The target was ribonuclease P/MRP protein subunit POP5 from Apiospora.

Target sequence: MVRIKERYLLVNILYPSEIGLKPGVPDVVVINQPTTDKLKPQALLNGIRAEVAHTFGDFGSGALEGGGLQVKYLSTATSTFILRITRAQYRMLWTALTFMDHVPVRDGKPCTFRVVHVSGTIRKVEEAAIRHARDLMFAVKDQAGEKEKATLEAMFGQAKRTRQAAAMPAPLNVDDDSGDEDMVDISDD

Starting nanobody, numbered sequentially along the chain: QVQLVESGGGLVQPRGSLRLSCAASGFTFSDYLMSWYRQAPGKEREMVSTIADVAGYTNYSDSVKGRFTISRDNAKNTVYLHMNSLKPEDTAVYYCNAKYKRLDPWGQGTQVTVSS

The two are predicted to dock like this:
């Protein structure tokens, strides 16, 4: 009997189309704003299933069901969730998430789902979530200084927005999936 | 507006090989999930193979695994289907499909005939 390996995906919900719409609020706060509390785990699952059915048809719907998709964590306050699925199906799931363009609730806002980290253990994804929260806090500080800096640069000639925060289809810190034993699994799965 | 043009179909002997191409005219080809479907006479259209760059995703239907290989060349806006060990049951019209968000264009198809 072959042991089925799982993958955990850390996913951020981002709002890049809202950059610049909230005066006095740093862009990093706007893009990472809370999502609606109407987004429950079942609504998220239903939205993902609908996207897989649309994008991959009956083949994908069957593969997703066999993959055991679960929501392991959802925080609307931090616009972050963790999904569990089999190793065989996580790339299909990742592709579907990238194609979703609205929060999957009635009248859901336009958004982008960014897979930030993929791991064979939930512990590594939790560590990545903590690291991302810390990095977001530093970016909020830097963007406040960066807004002051951008104001000075506009007076003297140049401002630049980071394109990676606004339109990134791929996660920044993805464990390589080419070696299933390459995750730093502390052999406790 | 993405337009898809398939080419490379034709008549081939059993156990032969063929390469289909699907050229896309679109600005951000690398964002699209590219698929090959086929439809034999009197049958429903079925997925053959799918490729997406964003997650390094590829997949194949069970009937073609090990015989067909999908690839893409983003510089040429082209997806390929390399078909080896062809069988008469592979005879069909092969269609290229692209998906990105709500966009779902289709090509007009190219005929592949594997004669016995």
């Amino acid at each position: 009997m072959v042991r089925i390996k799982e993958r955990y995906l850390l996913v951020n919900i981002l709002y890049p189309s809202e950059i610049g719409l909230k005066p006095g609020v740093p862009d990093v706060v706007v893009i990472n704003q809370p999502t609606t509390d109407k987004l429950k785990p079942q609504a998220l699952l239903n939205g993902i299933r609908a996207e897989v059915a649309h994008t991959f048809g009956d083949f994908g719907s069957g593969a997703l069901e066999g993959g055991g998709l679960q929501v392991k964590y959802l925080s609307t306050a931090t616009s972050t969730f963790i999904l569990r699925i089999t190793r065989a199906q996580y790339r299909m799931l990742w592709t579907a998430l990238t194609f979703m363009d609205h929060v999957p609730v009635r009248d859901g806002k336009p958004c982008t789902f960014r897979v930030v980290h993929v791991s064979g253990t939930i512990r590594k994804v939790e560590e990545a979530a903590i690291r991302h929260a810390r990095d977001l806090m530093f970016a909020v500080k830097d963007q406040a200084g960066e807004k002051e800096k951008a104001t000075l640069e506009a007076m003297f000639g140049q401002a630049k927005r980071t394109r990676q925060a606004a339109a990134m289809p791929a996660p920044l810190n993805v464990d390589d999936d080419s070696g299933d034993e390459d995750m730093v699994d502390i052999s406790d799965d | 507006q993405v337009q898809l043009v398939e080419s490379g179909g034709g008549l081939v002997q059993p156990r032969g090989s063929l390469r289909l191409s699907c050229a896309a005219s679109g600005f951000t080809f690398s964002d699209y999930l590219m698929s090959w479907y086929r439809q034999a006479p009197g049958k429903e259209r079925e997925m053959v193979s799918t490729i997406a760059d964003v997650a390094g995703y590829t997949n194949y239907s069970d009937s073609v695994k090990g015989r067909f290989t999908i690839s893409r060349d983003n510089a040429k806006n082209t997806v390929y289907l390399h078909m080896n060990s062809l069988k008469p049951e592979d005879t069909a019209v092969y269609y290229c499909n692209a998906k990105y968000k709500r966009l779902d264009p289709w090509g007009q198809g190219t005929q592949v005939t594997v004669s016995s």

All structures and outcomes described here came from computation, and none was measured in an experiment.

The first step combined Y57E, Y100E and D104S in the nanobody and was predicted to diminish binding sharply. In the starting design, Y57 of CDR2 lay against target F56, R91 and M92, and Y100 of CDR3 rested on target F99, while D104 had no regular partner. The variant could not be placed reliably on the target. Putting charged glutamates against largely nonpolar surfaces was a plausible cause, though the effects of the individual substitutions could not be separated.

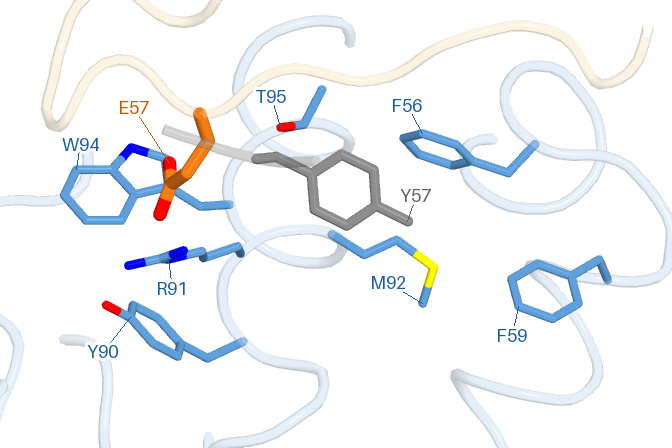
Y57E near target F56, R91 and M92, with the old side chain in gray, the new one in orange and target residues in blue. In every panel, a dashed line is a polar contact in that particular model; the text goes by what most predictions agree on, which may be fewer bonds.

Next came L33Y, G56W and Y57I, which together gave a far lower predicted affinity than the starting design. L33 in CDR1 had sat against target F56 and F99, G56 had grazed target R91, and Y57 had covered the patch around target M92. No dependable bound arrangement emerged. The larger rings at 33 and 56 may have crowded the interface, or the branched isoleucine may have fitted poorly at 57.

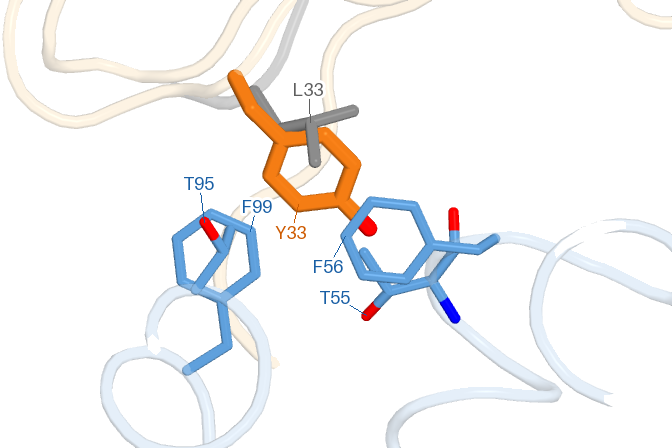
L33Y, overlaid on the earlier design's pose, with target T55, F56, T95 and F99.

On its own, Y57E was expected to reduce affinity greatly. The tyrosine's contacts with target F56, R91 and M92 gave way to an uncertain placement of the whole nanobody, so this substitution alone was enough to account for the first step's result. Although glutamate could in principle pair with R91, the site appeared to need nonpolar surface more than a complementary charge.

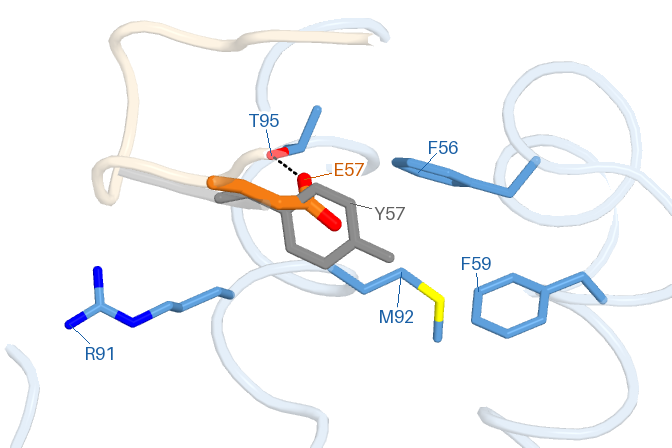
Y57E with target F56, F59, R91, M92 and T95.

The CDR1 pair Y32I and L33M was predicted to diminish binding severely. Y32 had made no consistent contact, whereas L33 had touched both target F56 and F99, and the variant yielded no trustworthy complex. Flexible methionine may have filled that space less well than leucine, or the loss of Y32 may have altered the loop's shape.

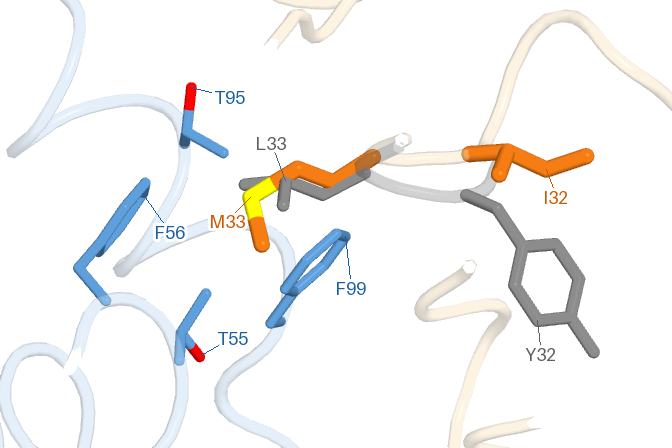
Y32I and L33M with target T55, F56, T95 and F99.

With N59D in CDR2, predicted affinity was higher, and this variant replaced the starting design as the current lead. The binder's residue 59 lay against target F59 both before and after. Aspartate is about the size of asparagine but carries a negative charge, and no new charged partner appeared, so the contacts left the gain unexplained.

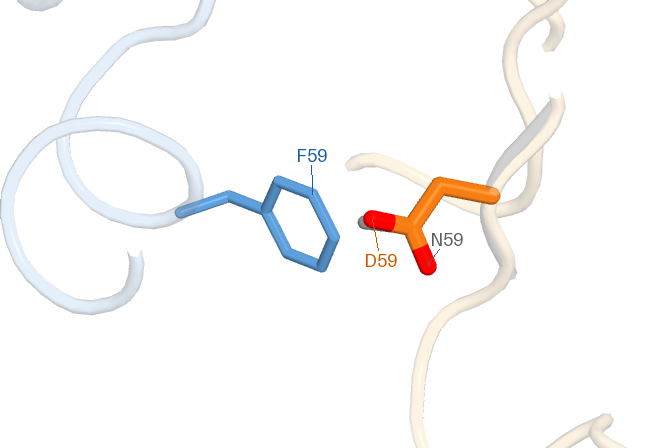
N59D beside target F59.

Adding G56N and Y57L was predicted to boost binding further, and both were carried into the current lead. N56 only brushed target R91, as the glycine had, and L57 kept the tyrosine's contacts with target F56, R91 and M92. Elsewhere, the binder's framework residue M47 gained contact with target F56, and its CDR3 residue K101 with target F99. A smaller hydrophobic side chain at 57 may have let the surfaces settle closer together, although neither substitution was tried alone.

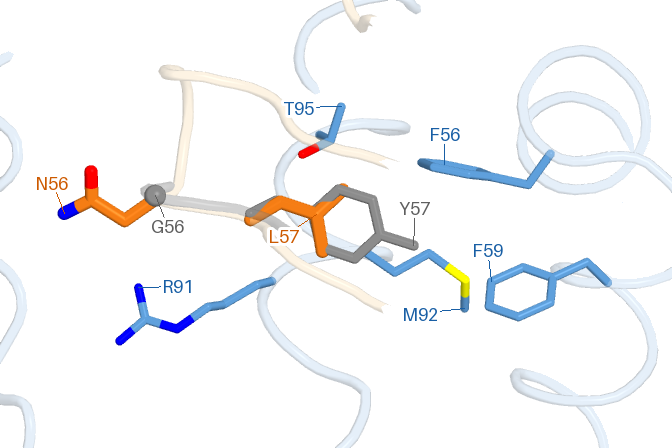
G56N and Y57L with target F56, F59, R91, M92 and T95.

The following step, D53N in CDR2, was expected to reduce affinity steeply. D53 had no persistent contact with the target, yet with asparagine there the nanobody lacked a well-defined binding position. The contacts offered no explanation, though an indirect effect on the loop in this particular lead was possible.

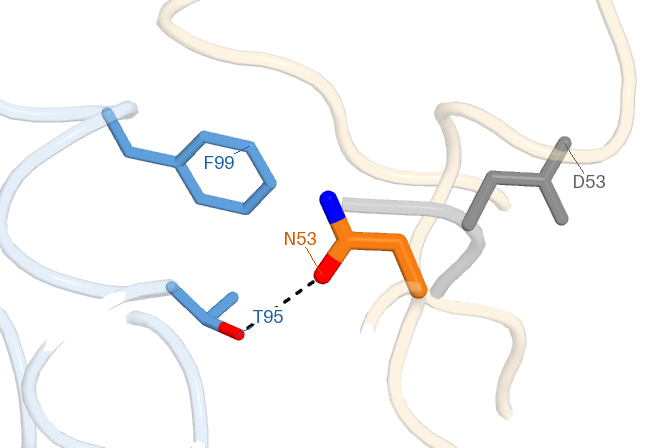
D53N with target T95 and F99.

Pairing S30K in CDR1 with D53N also left predicted affinity far below that of the current lead. Neither original residue had engaged the target consistently, and the modelled complex was again unreliable. The added lysine did not make up for D53N.

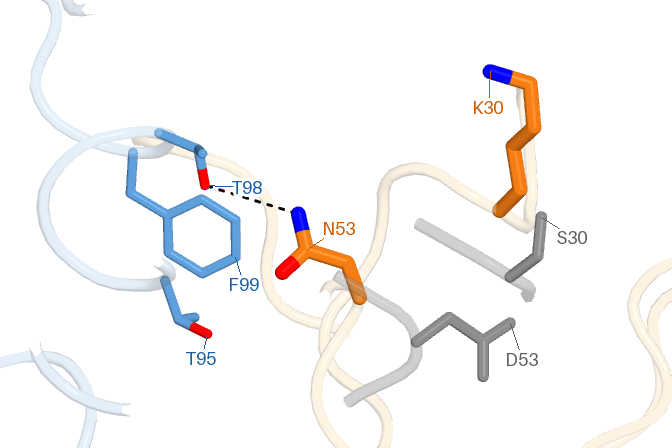
S30K and D53N with target T95, T98 and F99.

The CDR2 substitutions T50S, A55G and L57V were together predicted to diminish binding drastically. T50 had touched target F56, and L57 had lain against target F56, R91 and M92. A55 had nestled against target R91 and W94 and formed a backbone hydrogen bond with R91. No credible bound position remained. Each substitution removed a carbon from a contacting side chain, which probably loosened the fit, and glycine may also have made the loop more mobile.

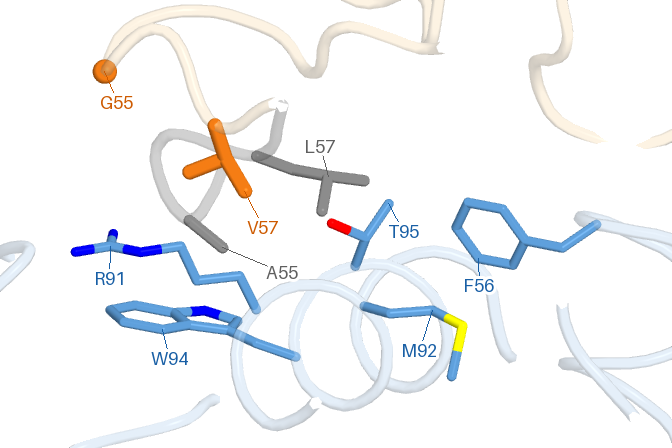
A55G and L57V, overlaid on the earlier design's pose, with target F56, R91, M92, W94 and T95.

For V54N in CDR2, predicted affinity was much lower. V54 had rested on target T95 and T98, whereas N54 met target R114 in a different binding arrangement. Valine can pack against the methyl groups of threonines, and replacing it with a polar amide apparently removed an anchor for the original orientation.

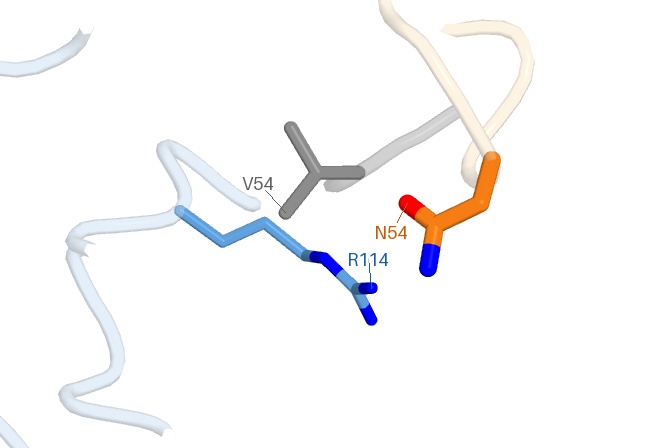
V54N near target R114, with the old binder overlaid on the new pose.

Together, D31L, T58I and D104S were expected to enhance affinity, and all three became part of the current lead. Residue 31 in CDR1 only skimmed target F99 as either aspartate or leucine. Positions 58 in CDR2 and 104 in CDR3 had no regular target partner before or after. Removing a negative charge near F99 may have helped, but the contacts did not explain the gain or single out a substitution.

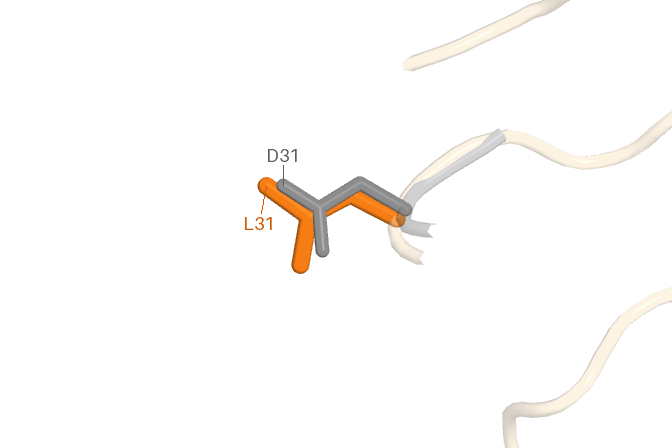
D31L, with no target residue close enough to be drawn.

On this new background, S30K left predicted affinity essentially unchanged and was not kept. Neither serine nor lysine made lasting contact with the target, which suggested an exposed position with room for a long, charged side chain.

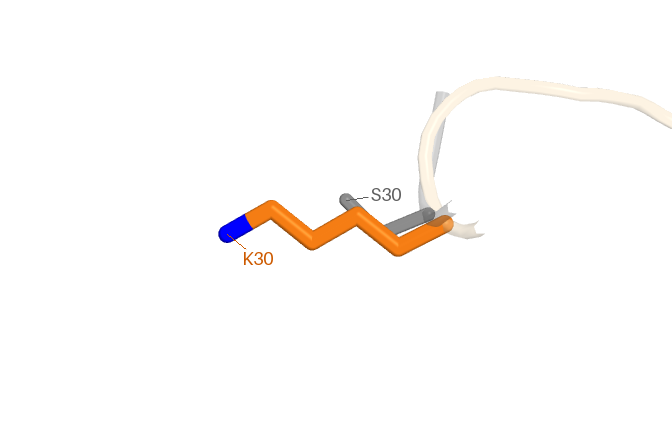
S30K, with no target residue near enough to show.

S30K and D53N were then tried together again and were predicted to make little difference to binding, so the current lead stood. Neither position engaged the target before or after. The binder's R102 in CDR3 gained a salt bridge to target D101, without a net benefit. The same pair had been highly damaging on the previous lead, so the need for D53 seemed to depend on the rest of the binder. D31L, T58I and D104S may have made the complex more tolerant.

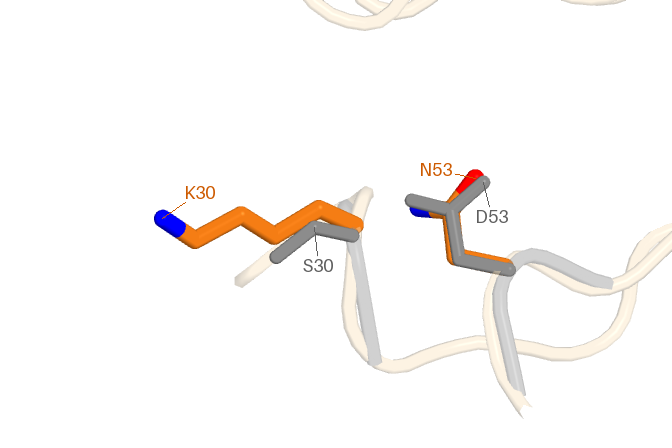
S30K and D53N, with no target residue within drawing range.

L103R in CDR3 was expected to leave affinity about the same and was not adopted. Neither leucine nor arginine held a contact with the target, consistent with a position outside the binding surface.

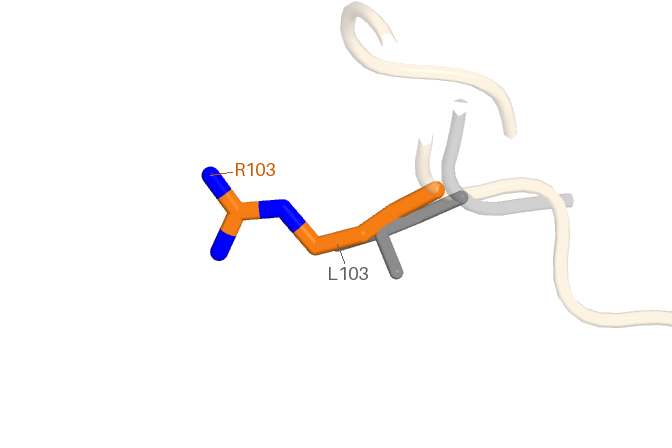
L103R, with no target residue close enough to appear.

Combining L57E with Y100W was predicted to diminish binding heavily. L57 had covered target F56, R91 and M92, and Y100 had leaned on target F99, but the variant had no convincing placement. The result echoed Y57E and again suggested that a carboxylate was unsuited to position 57. Whether tryptophan could fit at 100 remained unresolved.

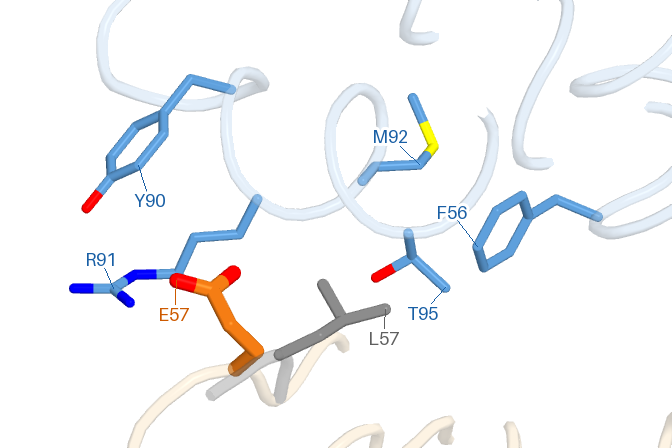
L57E, overlaid on the earlier design's pose, with target F56, Y90, R91, M92 and T95.

With K99R, Y100H and R102V in CDR3, predicted affinity was lower, and the current lead was retained. K99 had touched target T55, whereas R99 lay against target H54 and T55 and hydrogen-bonded to their backbone. H100 still met target F99, and V102, like the arginine before it, only grazed target H54. The new hydrogen bonding may have been outweighed by the smaller, more polar ring at 100 or by the loss of R102.

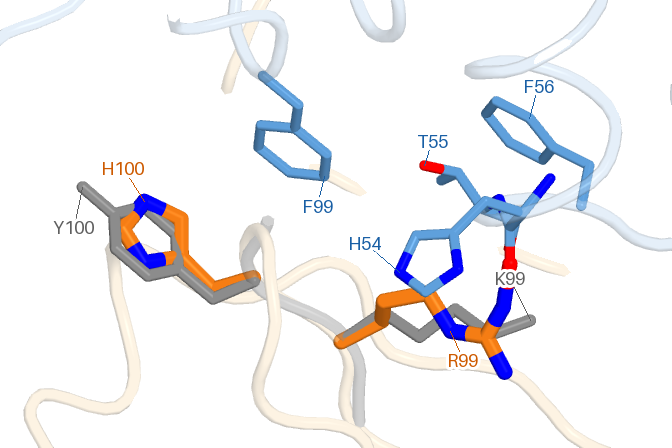
K99R and Y100H with target H54, T55, F56 and F99, with the old binder overlaid on the new pose.

The best design overall carried D31L, G56N, Y57L, T58I, N59D and D104S. Its predicted affinity was far higher than that of the starting nanobody, and its interface was modelled with confidence.

Final sequence: QVQLVESGGGLVQPRGSLRLSCAASGFTFSLYLMSWYRQAPGKEREMVSTIADVANLIDYSDSVKGRFTISRDNAKNTVYLHMNSLKPEDTAVYYCNAKYKRLSPWGQGTQVTVSS

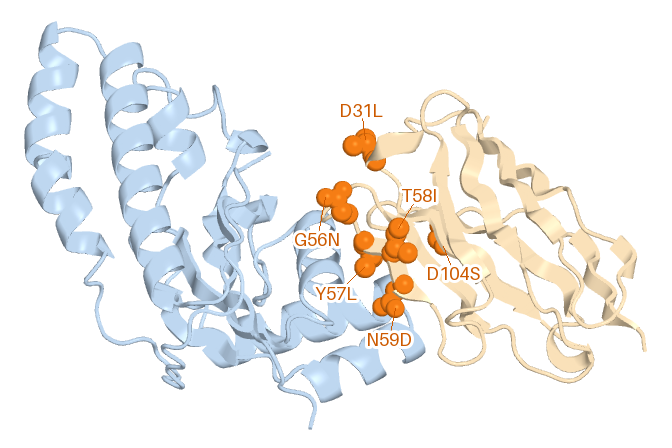
The final complex, with the target in pale blue, the binder in pale orange and side chains that differ from the start as orange spheres.

The predictions favored a binder that covered the target's helical, largely nonpolar surface around F56, F59, M92 and F99 with closely fitting side chains. In CDR2, they favored a hydrophobic residue such as leucine at 57 against target F56, R91 and M92, and valine at 54 against target T98. The best design also kept the small A55 beside target R91 and W94, with its backbone hydrogen bond to R91, and aspartate was preferred to asparagine at 59, next to target F59. The binder's L33 and M47 covered target F56, with L33 also reaching F99 and M47 reaching F59. In CDR3, K99 met target T55, while the aromatic Y100 and K101 lay against target F99.

The predictions argued most directly against glutamate at binder position 57 and asparagine at 54, while asparagine at 53 was tolerated in only one of the two backgrounds tried. Combinations that trimmed the CDR2 contact residues or replaced L33 or Y100 also fared poorly, though individual blame was uncertain. Positive charges at 30 and 103 brought no predicted gain, and variants with an extra salt bridge or hydrogen bonding did no better than the design without them.